The target is the DUF4303 domain-containing protein from Enterobacteriaceae.

Target sequence: MSKLWEVFEEDLERAVRNDYLKIVKNLNENIYSVALVTDSFAKSLFLALNTHESLAKAKEKYIREIKPKEDYFKNVLKWTPSEWAYGNDDLTDSEIKNISHKLAQIDDSSDEFQAEFYESLTGVLNTLKKSGLFPENDFTLFISITDDDRSEAVENYAAQLLNSKDVFMKFKERYSDQPA

Starting binder, a 93-residue minibinder: MSLPRKYEKFKRKFIKKIRKIARKKKLYYSEISLEDLLDIVSEFEEFEEEDLKEFAKEFYEKTIKPAPKDNSASTYRNKLKQFKRLFLKIFGR

Every structure and every verdict on binding below comes from computation; none of it has been measured.

The first trial makes the mutation I15F, on the binder's helix 1. It is predicted to be neutral, so the starting design remains the parent. In the parent, I15 lies against the target's D147. The larger F15 makes only marginal contact with that same residue, and two contacts elsewhere disappear: the binder's R12 with S151 and its K81 with E83. An aspartate offers little to a greasy side chain, which may be why extra aromatic bulk brings no gain here.

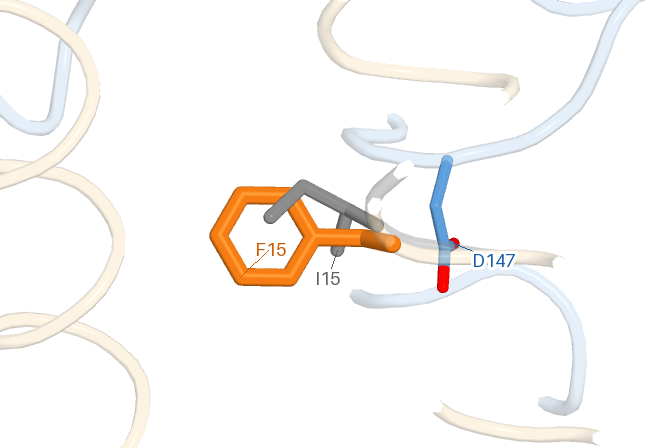
Close-up of I15F near the target's D147, with the old side chain in gray, the new one in orange and the target in blue. Here and below, any dashes link polar atoms that lie close in one sampled model; the text follows the consensus of the predictions, so the two can differ.

The next trial moves to the binder's helix 4 with L80I. Predicted binding is weaker, and the mutation is dropped. L80 sits against S82 and T146 of the target in the parent. With isoleucine there, the model no longer settles on a reliable placement, so there are no new contacts to compare. Leucine and isoleucine match in size and polarity, so the difference probably lies in side-chain shape, though the contacts cannot confirm it.

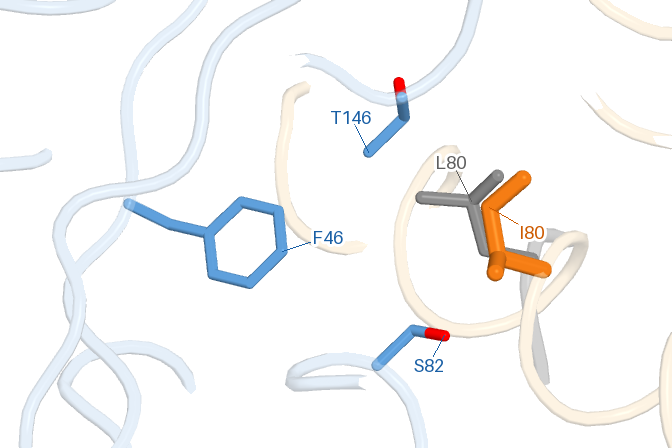
Close-up of L80I beside the target's F46, S82 and T146.

Y76L, also on helix 4, is the third trial. The calculation disfavors it, and the parent keeps its tyrosine. Y76 rests against the target's D39 and T146 and also hydrogen-bonds to T146. The leucine variant gives no dependable pose from which to read replacements. Leucine is hydrophobic but has no hydroxyl group, so it cannot make that hydrogen bond, a likely part of the loss.

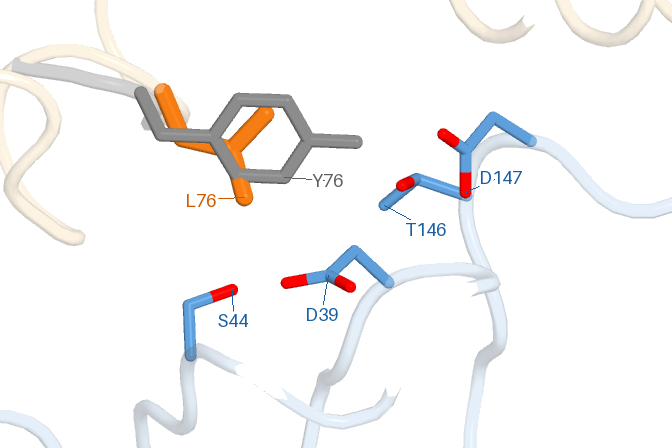
Close-up of Y76L beside the target's D39, S44, T146 and D147.

Trial 4 makes the mutation R85Y, near the end of helix 4. It is predicted to be harmless but no improvement, and the parent stands. R85 has a positive charge close to another, the target's K61. Y85 removes that clash of like charges but finds only a light touch on the target's E65. Elsewhere, the binder's S2 gains a hydrogen bond to D177 and L88 reaches I66, while P4 loses Y175 and Y76 loses its packing against T146. Relief from the repulsion may simply be offset by these losses.

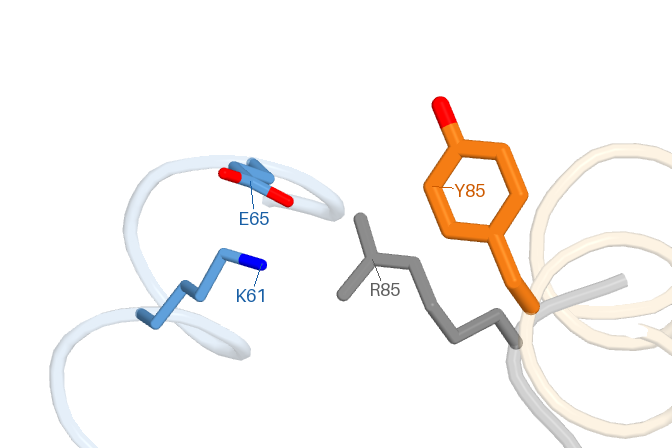
Close-up of R85Y beside the target's K61 and E65.

In trial 5 the mutation is R77F, again on helix 4. Predicted binding is essentially unchanged, so R77 stays. That is surprising on paper: the arginine lies against F46 and S82 of the target and hydrogen-bonds to the backbone of W84, whereas F77 holds no lasting contact at all. The whole binder shifts, however. R5 now hydrogen-bonds to the backbone of Y175, and Y7 gains F73 and a hydrogen bond to E83, while S2, P4 and R12 each give up a contact. The new contacts may compensate for the lost ones, which would make R77 useful but replaceable.

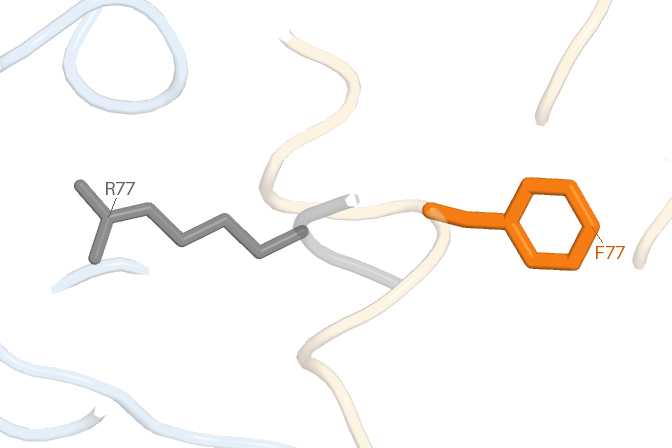
Close-up of R77F, with the old binder laid onto the new pose and no target residue near enough to be drawn.

Trial 6 combines two helix 4 mutations, A73S and K81D. Together they are predicted to be deleterious, and neither is carried forward. A73 grazes the target's S44, L45, F46 and S100, a snug spot for a tiny side chain. K81 lies along S82 and E83. No trustworthy pose emerges for the double mutant. Swapping a positive charge for a negative one next to E83 is a plausible source of trouble, but with both changes made at once, the blame cannot be assigned.

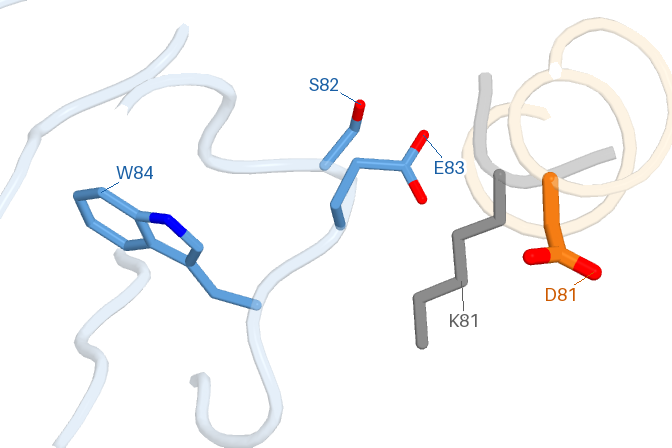
Close-up of K81D beside the target's S82, E83 and W84.

Trial 7 returns to helix 1 with R12Y. The mutation is predicted to destabilize the complex, and the parent is kept. R12 is a busy residue: it hydrogen-bonds to S151, Y175 and the backbone of I145, forms a salt bridge with E155, and lies against D147, D148 and S151, all on the target. The tyrosine variant yields no reliable pose. Tyrosine is uncharged, so it cannot replace a salt bridge in this acidic neighborhood, which probably contributes to the result.

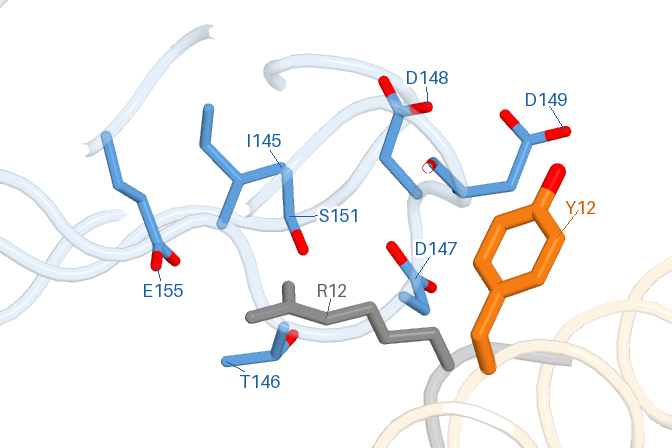
Close-up of R12Y among the target's I145, T146, D147, D148, D149, S151 and E155.

G92D, close to the binder's C-terminus, is trial 8. The calculation rates it neutral, and G92 is retained. The glycine only brushes Y62, P68 and F73. D92 does much more locally, hydrogen-bonding to the target's Y62 and Y72 and resting against Y72. P4 also reaches Y72, and Y7 reaches F73. In exchange, S2 loses its hydrogen bond to the backbone of Y175, and Y76 loses its packing against T146. The gains at one end may be cancelled by the losses elsewhere.

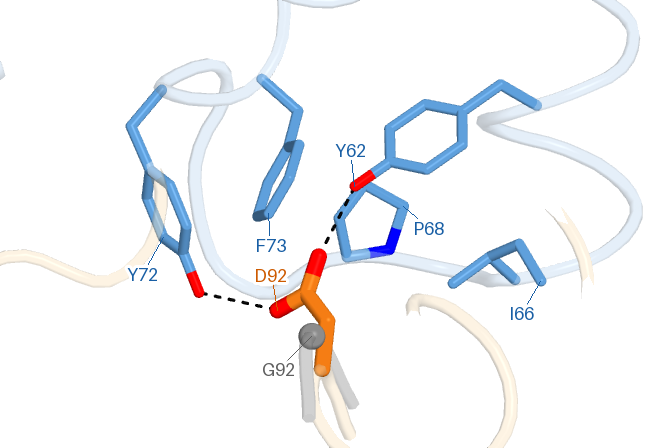
Close-up of G92D beside the target's Y62, I66, P68, Y72 and F73.

Trial 9 makes the mutation R19L on helix 1. Predicted binding is stronger, and L19 becomes part of the new parent. R19 had salt bridges to the target's D39 and D147 and lay against D39 and F41. L19 gives up both salt bridges but still covers D39 and F41. Around it, S2 trades the backbone of Y175 for the side chain of D177, R5 gains a hydrogen bond to the backbone of Y175, P4 swaps Y175 for Y72, and R12 loses S151. A hydrophobic side chain suits the aromatic F41, and that may outweigh the lost charge pairs.

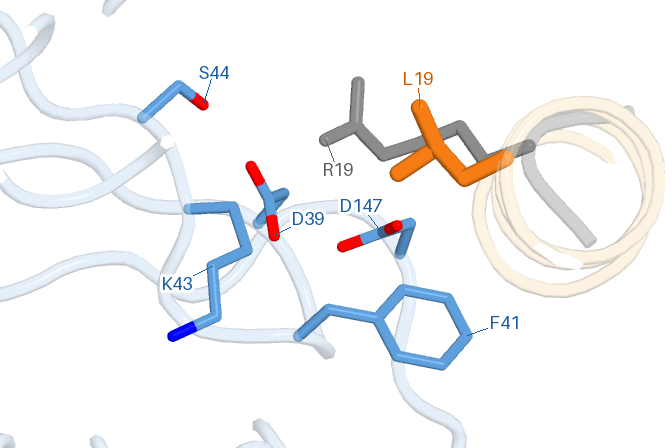
Close-up of R19L beside the target's D39, F41, K43, S44 and D147.

Trial 10 applies K84F to that parent, on helix 4. The mutation is predicted to stabilize the complex by a large margin, and it is carried forward. K84 had lain against the target's E83 and formed a salt bridge with it. F84 gives up the salt bridge but spreads over Y62, V76, L77 and E83. Y76 also regains its packing against T146, and R85 settles against Y62, though again close to the like charge of K61. S2, L3 and Y7 each lose a contact. The likeliest reason for the gain is that an aromatic ring fits this largely hydrophobic patch better than a charged chain does.

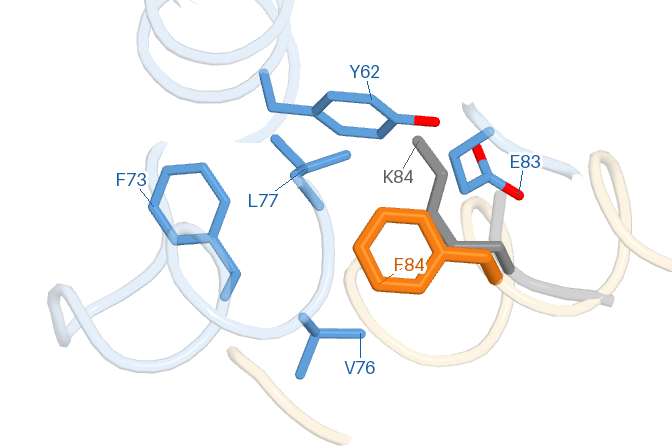
Close-up of K84F beside the target's Y62, F73, V76, L77 and E83.

Trial 11 places two prolines at once, R23P on helix 1 and K81P on helix 4. Predicted binding is far weaker, and both are discarded. In the parent, R23 lies against the target's F41 and hydrogen-bonds to S109, while K81 rests on S82. The variant has no dependable pose. Proline lacks the backbone hydrogen that helices use and tends to kink them, so damage to the binder's own fold is a reasonable suspicion. The trial does not show which proline matters more.

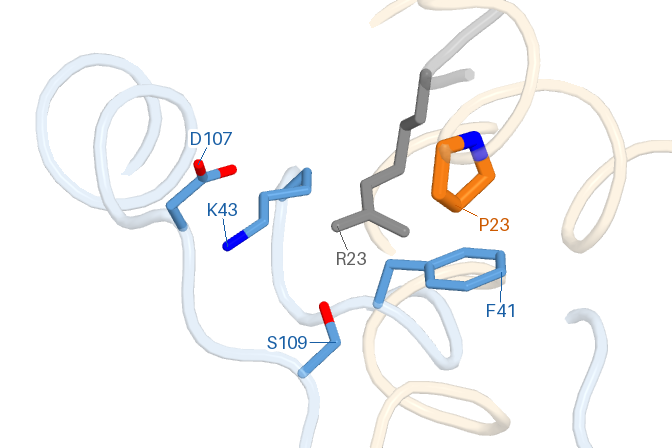
Close-up of R23P, laid onto the earlier design's pose, beside the target's F41, K43, D107 and S109.

Trial 12 pairs R12E with I15V on helix 1. The pair is predicted to be harmful, and the parent is unchanged. In the current parent, both R12 and I15 lie against the target's D147. E12 still touches D147 and adds D148, and V15 keeps D147, so the contacts look almost intact. What changes is the charge: a glutamate now faces two aspartates, and repulsion is a sensible guess. Still, I15V came along with it, and L80 loses F46 elsewhere, so R12E cannot be held solely responsible.

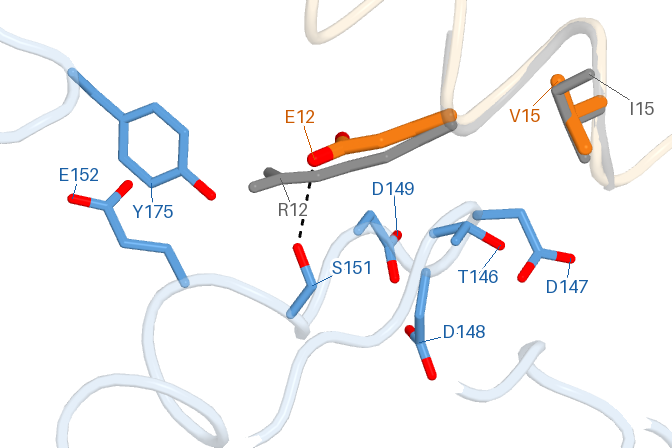
Close-up of R12E and I15V among the target's T146, D147, D148, D149, S151, E152 and Y175.

Trial 13 revisits helix 4 with Y76E. The calculation strongly disfavors it, and the tyrosine stays. Y76 still lies against the target's D39 and T146 and hydrogen-bonds to T146. No reliable pose is found with glutamate. Its negative charge would sit close to D39, which probably adds repulsion to the loss of the aromatic ring.

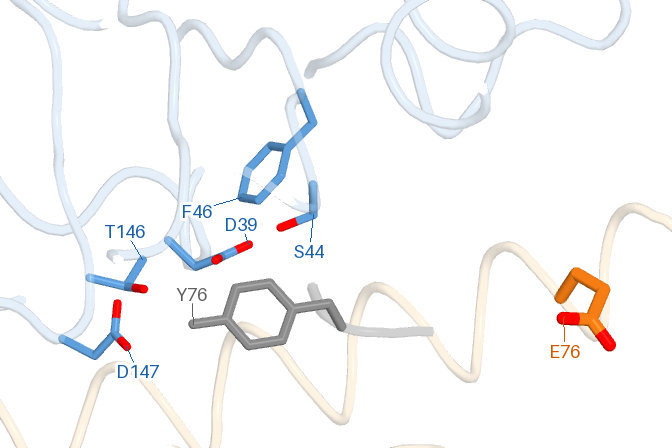
Close-up of Y76E, laid onto the earlier design's pose, beside the target's D39, S44, F46, T146 and D147.

In trial 14 the mutation is A73M, on the same helix. Predicted binding is weaker, and A73 is kept. The alanine just skims S44, L45, F46 and S100 of the target. M73 makes fuller contact with L45 and F46, which might sound like progress, but L80 loses its own contact with F46. The longer side chain may be too big for the space, crowding a neighbor that was already well placed.

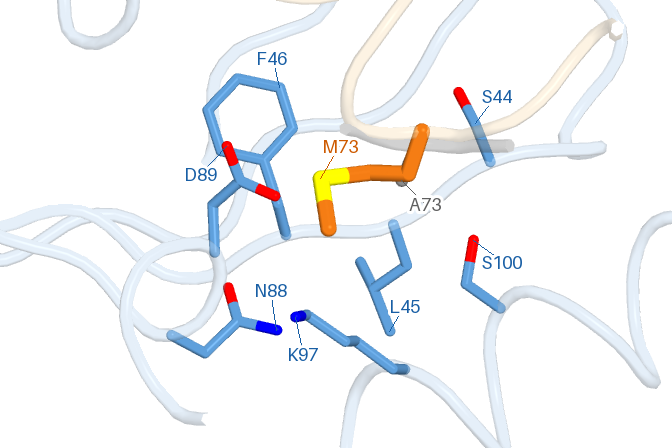
Close-up of A73M beside the target's S44, L45, F46, N88, D89, K97 and S100.

Trial 15 makes two helix 1 mutations together, L3E and K16R. Together they are predicted to be beneficial, and both enter the design. L3 lies against the target's Y72, and E3 does the same. K16 lies against D147; R16 keeps that contact and adds a hydrogen bond to S40. Elsewhere, A73 now rests more firmly on F46. The new hydrogen bond makes K16R an attractive explanation, since arginine stays positive beside an aspartate, but the two mutations were never tested apart.

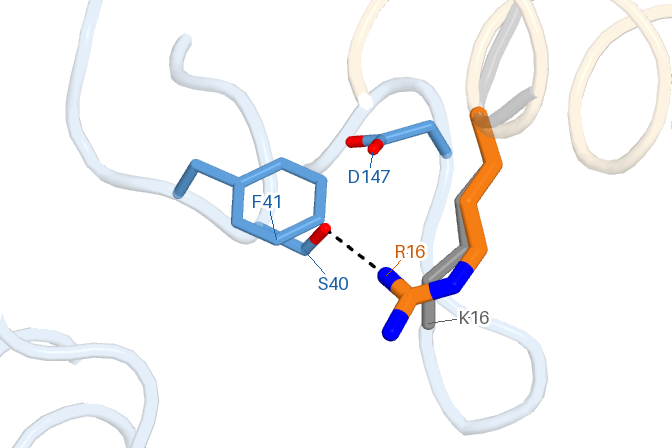
Close-up of K16R beside the target's S40, F41 and D147.

That last design is the overall best, with predicted binding far stronger than the start's. It carries L3E, K16R, R19L and K84F.

Final binder: MSEPRKYEKFKRKFIRKILKIARKKKLYYSEISLEDLLDIVSEFEEFEEEDLKEFAKEFYEKTIKPAPKDNSASTYRNKLKQFFRLFLKIFGR

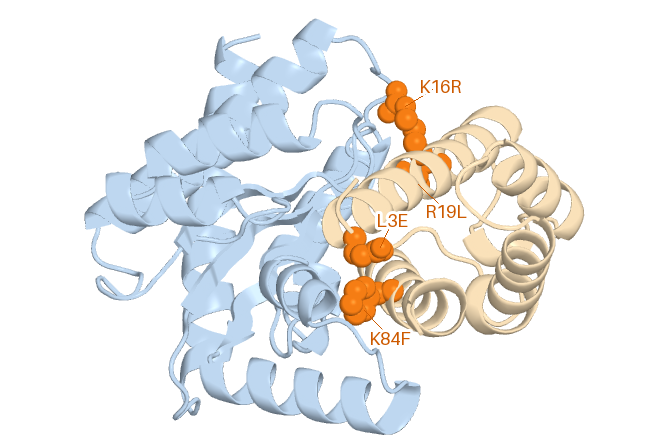
The whole final complex, with the target in pale blue, the binder in pale orange and the side chains that differ from the start as orange spheres.

What does this target want from a binder? The predictions favor two helices that do different jobs. On helix 4, position 84 wants an aromatic, hydrophobic side chain to cover the target's Y62, V76 and L77; the salt bridge to E83 proved worth giving up. Position 76 wants its tyrosine, since both leucine and glutamate are predicted to be worse, glutamate by a wide margin. Position 80 wants leucine rather than isoleucine. Position 73 is best left small: methionine is disfavored, while serine was tried only alongside K81D. L88, which touches Y62, I66 and F73 in the final model, looks well suited to its place but was never varied.

Helix 1 faces a more acidic surface around the target's D147 and D148. There the predictions favor a positive charge at position 12, where tyrosine is worse and glutamate is worse in company with I15V. Arginine at position 16 fits the same pattern, though its benefit is not separated from that of L3E. Charge is not the answer everywhere, however: at position 19, beside F41, leucine is preferred to arginine even though two salt bridges are lost.

Some positions are forgiving. I15F, R77F, R85Y and G92D all come out neutral, a reminder that gaining or losing a visible contact does not by itself predict the outcome. The things to avoid are negative charge facing the target's aspartates, bulk where helix 4 runs close to F46, and, most likely, proline within either binding helix.